Q: The target is a bacterial SRPBCC family protein: MDLTATLDAACTVEALRAWVDDLSRYPDWLTIVPRAETEQGSDPSAWAVELRAKVGPIARSKRLRMIRTVDDPGHIRFEREETDGRSHSPWVLDAVIESSEVGARLTMGLHYGGSFGAGLFERLLADEIEASKETLRSLVE

The starting minibinder is: QDYGPPKSPEESRRFHRFLGRYVRREVRRIARKARRGEAEAARRELRRLLTHAALAYILSEYD

Here is the predicted structure of the unmutated complex.
Amino acid sequence: MDLTATLDAACTVEALRAWVDDLSRYPDWLTIVPRAETEQGSDPSAWAVELRAKVGPIARSKRLRMIRTVDDPGHIRFEREETDGRSHSPWVLDAVIESSEVGARLTMGLHYGGSFGAGLFERLLADEIEASKETLRSLVE
Amino acid sequence: QDYGPPKSPEESRRFHRFLGRYVRREVRRIARKARRGEAEAARRELRRLLTHAALAYILSEYD
Repeated sequence: MDLTATLDAACTVEALRAWVDDLSRYPDWLTIVPRAETEQGSDPSAWAVELRAKVGPIARSKRLRMIRTVDDPGHIRFEREETDGRSHSPWVLDAVIESSEVGARLTMGLHYGGSFGAGLFERLLADEIEASKETLRSLVE
Repeated sequence: QDYGPPKSPEESRRFHRFLGRYVRREVRRIARKARRGEAEAARRELRRLLTHAALAYILSEYD
């Protein structure tokens, strides 16, 4: 499964990048990540990230260990890397930040390597991300 | 109630079956709403249901 979402905001590239280069700030704007905590002293930088979905009266949560594998001025990448010796479904998150006519543009890419059927879910998850995009815009503008 | 990741493949399968039953029940309820003339509300509710269920399915995989 591969998702892409784009946001244009009236801010500097540096201001927008500061909201997406550290997973500990994602809970302030990304609804599916209620918690993300920095692992102290980790090299490469790492976070304990909680993903959460609520279905009726029940919520499911999953904790992922994510490391930052790319830290360039215009490109940040986080990848799932667990420390338990087991094989895990990959999660890869890309953030590409560039100048735009209105100020800055963020392009987020999410890759999930599990066995779930991708097409319908990709469309549905993109709709959920729209609200998070508006929250992020309000924080940087 | 929040549930953590499944502790076994069997726990994952049990939750997936529960989720399937829950979704089918909710789809029937939403379809009744649509037949009563609330088609726009029913469509929005269905999209939200399917989105949250799909994410819950992924989060309940044993991996």

A: Every structure and effect on binding here is a computational prediction, not a measurement.

Q: What happens with F to R at position 18 and H to K at position 52 of the binder?

A: The pair is predicted to be neutral, so the starting design remains the reference. Binder R18 lies against target I58, as the phenylalanine does. K52 trades a hydrogen bond to the target's K54 backbone for a salt bridge with its E128, possibly an even exchange.

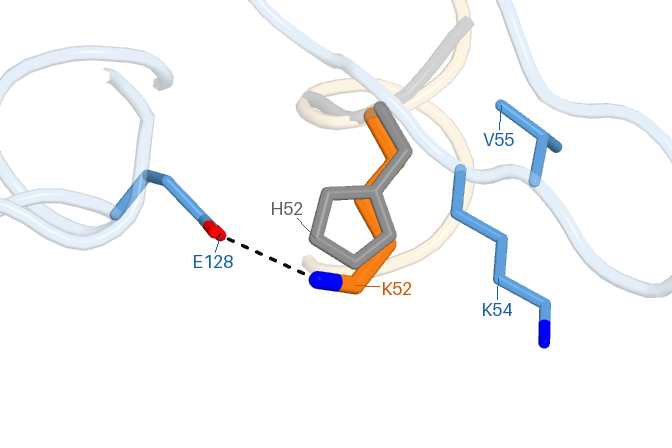
H to K at position 52, with the old side chain gray, the new one orange and target K54, V55 and E128 blue. Dashes in these pictures mark polar contacts in a single prediction; the text goes by what most predictions agree on, which may be fewer bonds.

Q: And Y to W at position 22 with T to L at position 51?

A: These edits are predicted to be tolerated, leaving the reference unchanged. W22 stays on target V55 and shifts from P57 to G56. Leucine cannot make threonine's hydrogen bond to the target's L124 backbone, but added contact with L125 and E128 may compensate.

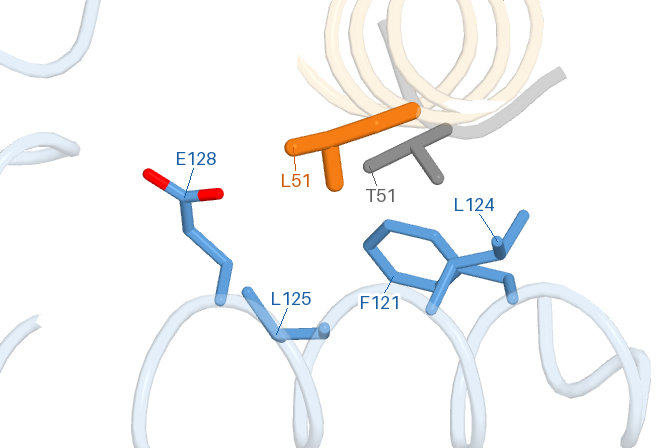
T to L at position 51, with target F121, L124, L125 and E128.

Q: What about L to M at position 59 and D to Y at position 63?

A: Affinity is expected to stay about the same, and neither edit is kept. M59 retains target L51, R60 and K62 but loses R52 and A53. Y63 gives up aspartate's salt bridges to target K62 and R80, bonding to both through its backbone instead.

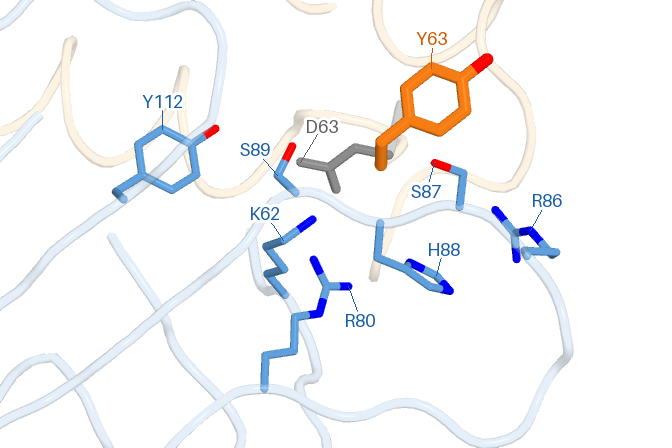
D to Y at position 63, with target K62, R80 and S89.

Q: Y to E at position 57 and D to N at position 63?

A: This mutant is predicted to strengthen binding and becomes the reference. E57 rests on target F116, like the tyrosine. N63 replaces the salt bridges to target K62 and R80 with hydrogen bonds from its backbone, while binder T51 and H52 gain contact with target E128. The helix may sit better, though neither edit can be credited alone.

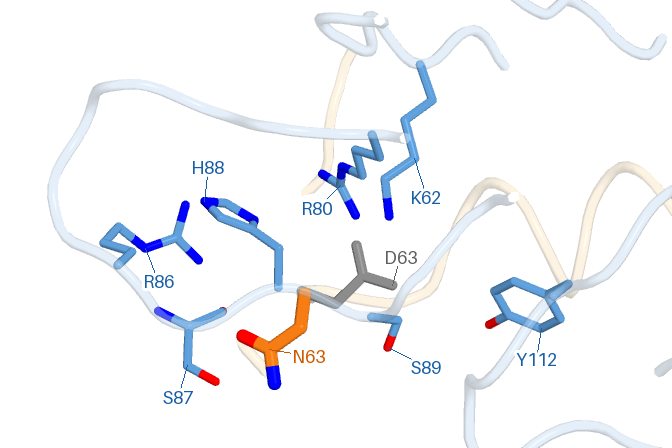
D to N at position 63, with target K62, R80 and S89.

Q: How do P to W at position 6 and N to W at position 63 fare?

A: They are predicted to weaken binding greatly and are dropped. W6, like proline, only grazes target R60, and W63 gains contacts with target H88 and S89. However, binder Q1 loses its backbone pairing with target P57 and A59, and D2 its salt bridge to target R52, suggesting a loosened N-terminal strand.

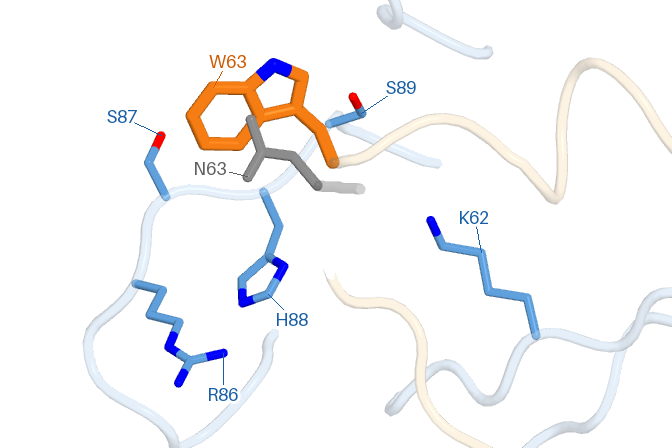
N to W at position 63, with target K62, H88 and S89.

Q: And L to I at position 55 with Y to P at position 62?

A: Affinity is expected to fall sharply, so the reference stands. I55 exchanges target I32 for F121 and L125. Proline removes the tyrosine's hydrogen bond and packing with target R86, and may also constrain the binder's tail.

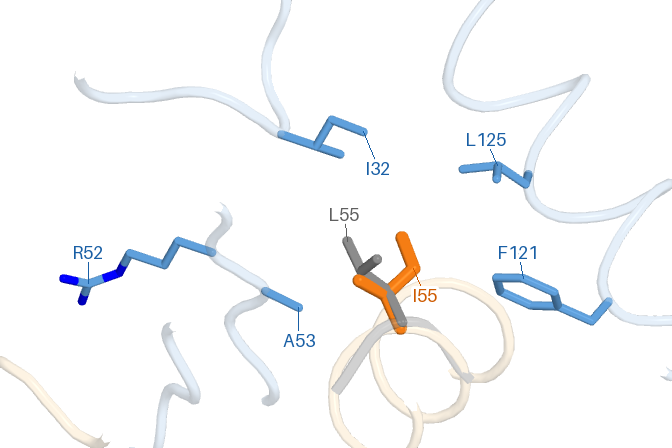
L to I at position 55, with target I32, A53, F121 and L125.

Q: What about R to Y at position 48 and T to F at position 51?

A: The pair is predicted to be damaging and is not kept. F51 reaches further, to target I32 and F121, but loses threonine's hydrogen bond. Target E128 loses both its salt bridge with binder R48 and its hydrogen bond with H52. Extra hydrophobic contact apparently cannot repay these polar losses.

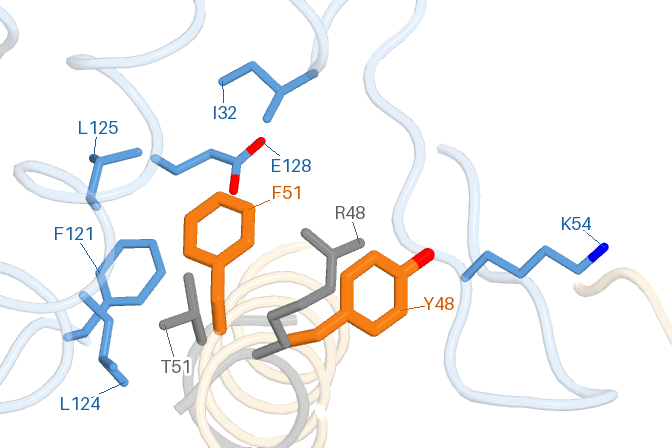
T to F at position 51 and R to Y at position 48, with target I32, K54, F121 and E128.

Q: Y to W at position 3 and P to D at position 6?

A: These are predicted to destabilize the complex severely and are discarded. Binder Y3 pairs its backbone with target A59 and S61 and leans on I58 and R60. W3 lands on a different target patch, around R35 and V49, and the strand pairing disappears. D6 finds no lasting partner.

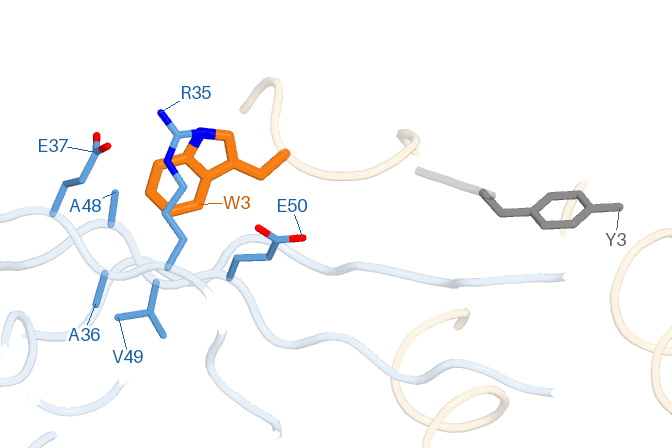
Y to W at position 3, with the old binder overlaid on the new pose and target R35, E37, V49 and E50.

Q: What comes of E to L at position 57 and N to Q at position 63?

A: They are expected to reduce affinity greatly, and the reference holds. L57 still touches target F116, and Q63 still bonds to target K62 and R80. Smaller contacts shift in both directions elsewhere, but none clearly explains so large a drop.

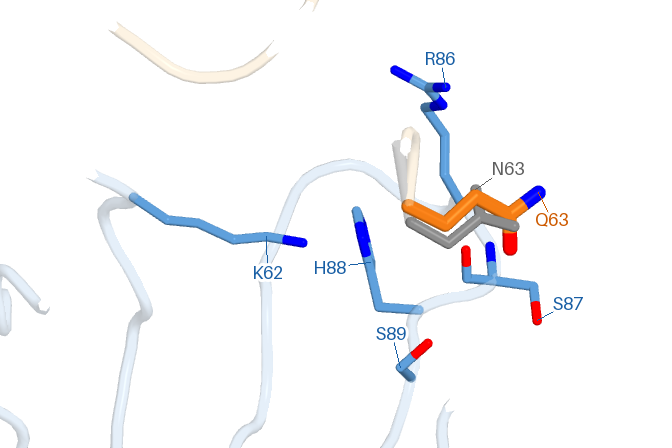
N to Q at position 63, with target K62, H88 and S89.

Q: And Y to Q at position 3 with P to T at position 5?

A: This mutant is predicted to be highly deleterious and is set aside. Q3 loses tyrosine's packing and backbone pairing, while T5, like proline, only brushes the target. Given the tryptophan result too, tyrosine's particular shape may hold the strand in place.

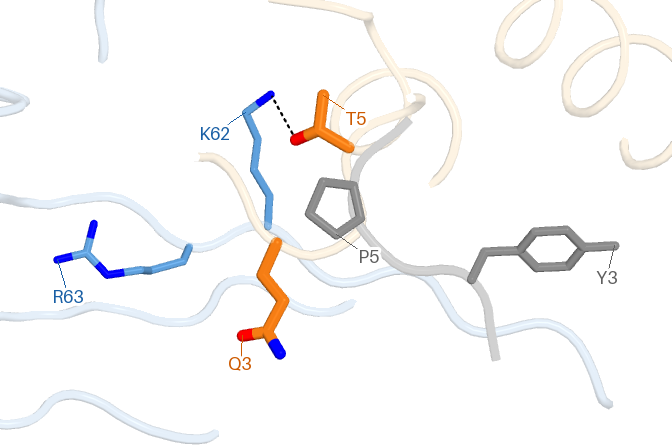
Y to Q at position 3 and P to T at position 5, with the old binder overlaid on the new pose and target K62 and R63.

Q: How about A to I at position 53 and Y to Q at position 62?

A: Binding is predicted to weaken sharply, so neither stays. Binder position 53 hardly reaches target V55 either way. Q62 loses the hold on target R86, as proline does, suggesting that tyrosine's ring and hydrogen bond suit this arginine.

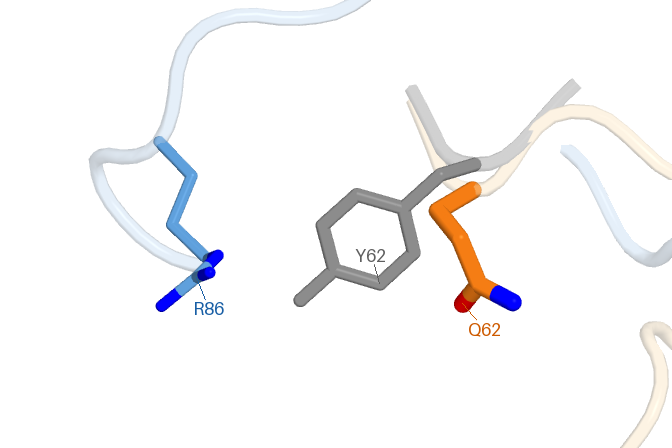
Y to Q at position 62, with target R86.

Q: A to Y at position 56 and L to N at position 59?

A: The pair is predicted to be very damaging and is dropped. Y56 adds packing and a hydrogen bond with target R60. N59 bonds to the target backbone but loses leucine's contacts with target R52, A53 and W91. A polar amide probably suits this partly hydrophobic site poorly.

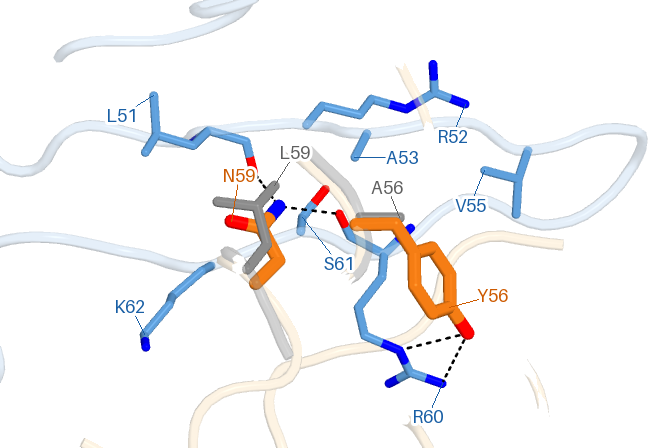
L to N at position 59 and A to Y at position 56, with target L51, A53, V55 and R60.

Q: What about F to V at position 18 and H to R at position 52?

A: They are expected to enhance affinity and form the new reference. V18 largely withdraws from target I58, while binder R52 replaces histidine's hydrogen bonds with a salt bridge to target E128. The earlier lysine mutant makes that bridge without a gain, so arginine's packing against E128, or the accompanying edit, may matter.

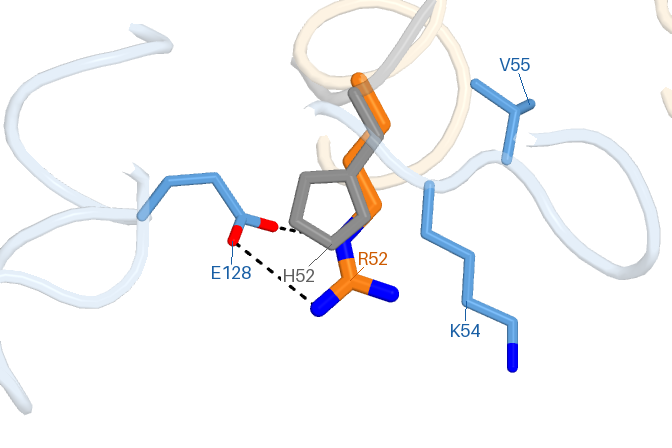
H to R at position 52, with target K54, V55 and E128.

Q: And F to D at position 15 with R to V at position 52?

A: This is predicted to destabilize the complex, so the reference stays. D15 gains a salt bridge to target R60 but leaves target I58. V52 touches target V55 and cannot bridge to E128. Binder Q1 and D2 also lose their strand contacts.

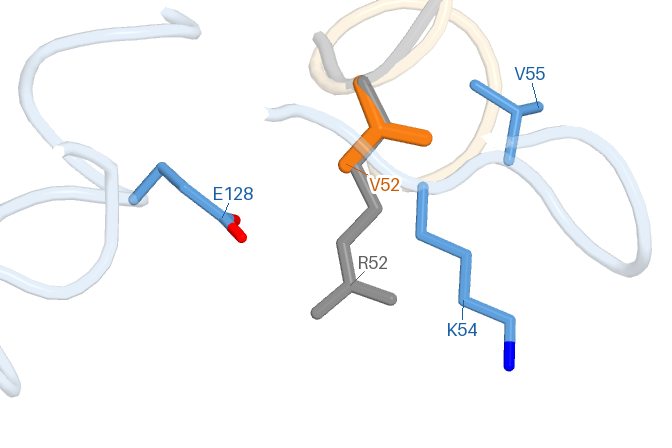
R to V at position 52, with target K54, V55 and E128.

Q: S to Y at position 12 and S to E at position 60?

A: The edits are predicted to be strongly deleterious and are not kept. Y12 has no consistent contact, while E60 turns serine's packing against target R60 into a salt bridge. Binder Q1 and D2 again lose their partners, which may outweigh that gain.

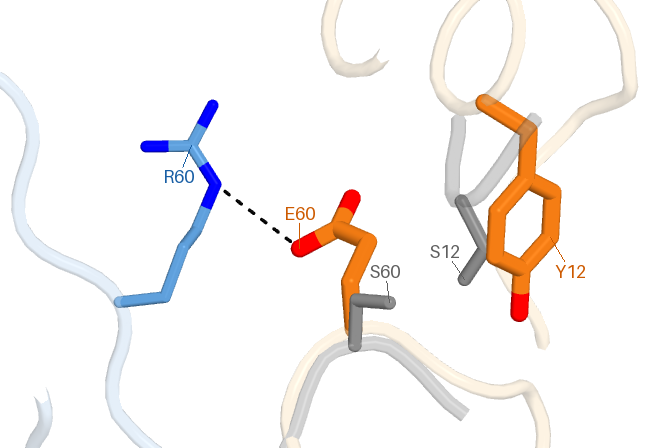
S to E at position 60 and S to Y at position 12, with target R60.

Q: How do P to D at position 5 and E to D at position 11 fare?

A: They are predicted to be advantageous, and this mutant becomes the reference. D5 keeps proline's contact with target R63 and adds a hydrogen bond to its backbone. D11 preserves the salt bridge to target R60. Binder Y3 regains its pairing with target S61, suggesting a better seated strand.

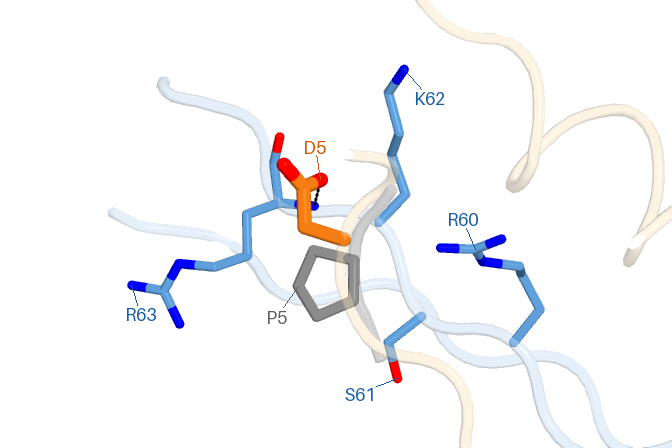
P to D at position 5, with target R60, S61, K62 and R63.

Q: And D to K at position 5 with A to G at position 54?

A: The pair is predicted to weaken binding and is dropped. K5 loses aspartate's hydrogen bond and puts a positive charge beside target R63, probably causing repulsion. Glycine removes the methyl group that rests on target F116 and F121.

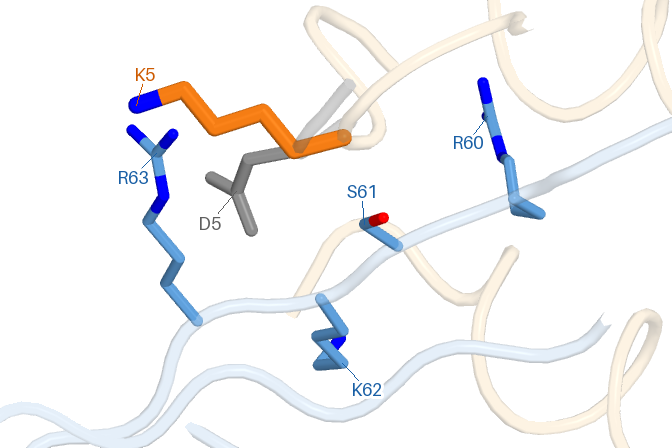
D to K at position 5, with target R60, S61, K62 and R63.

Q: Which design comes out best overall?

A: The current reference, predicted to bind far more strongly than the start: QDYGDPKSPEDSRRFHRVLGRYVRREVRRIARKARRGEAEAARRELRRLLTRAALAEILSEYN

It carries P to D at position 5, E to D at position 11, F to V at position 18, H to R at position 52, Y to E at position 57 and D to N at position 63.

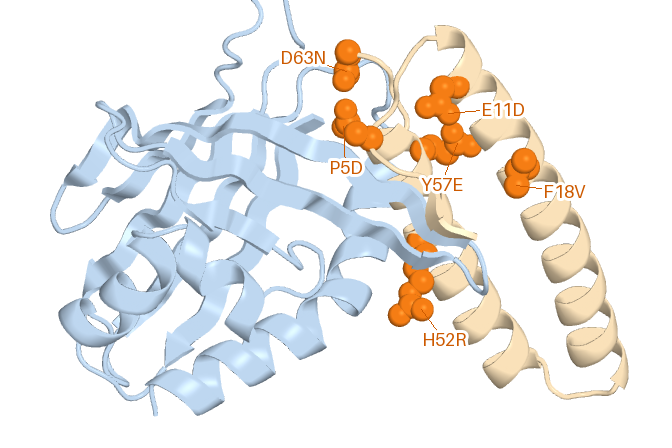
The final complex, with the target pale blue, the binder pale orange and side chains that differ from the start as orange spheres.

Q: What does this target want from a binder?

A: Because the edits come in pairs, individual roles are inferred. The predictions favor an N-terminal strand, anchored by Y3, that pairs with target P57, A59 and S61. Acidic side chains at binder positions 2, 5 and 11 face target R52, R63 and R60, while binder R47 and R52 meet target D127 and E128.

They also favor hydrophobic cover: binder F15, L19 and Y22 over the target stretch from V55 to I58, and binder A54, L55, I58 and L59 against a target surface including W91, F116 and F121. In the tail, they favor keeping Y62, with E61 and a compact N63 supplying hydrogen bonds.

They disfavor disturbing the strand, replacing Y3 or Y62, a positive charge at position 5, a polar side chain at position 59, and trading salt bridges with target E128 for hydrophobic contact.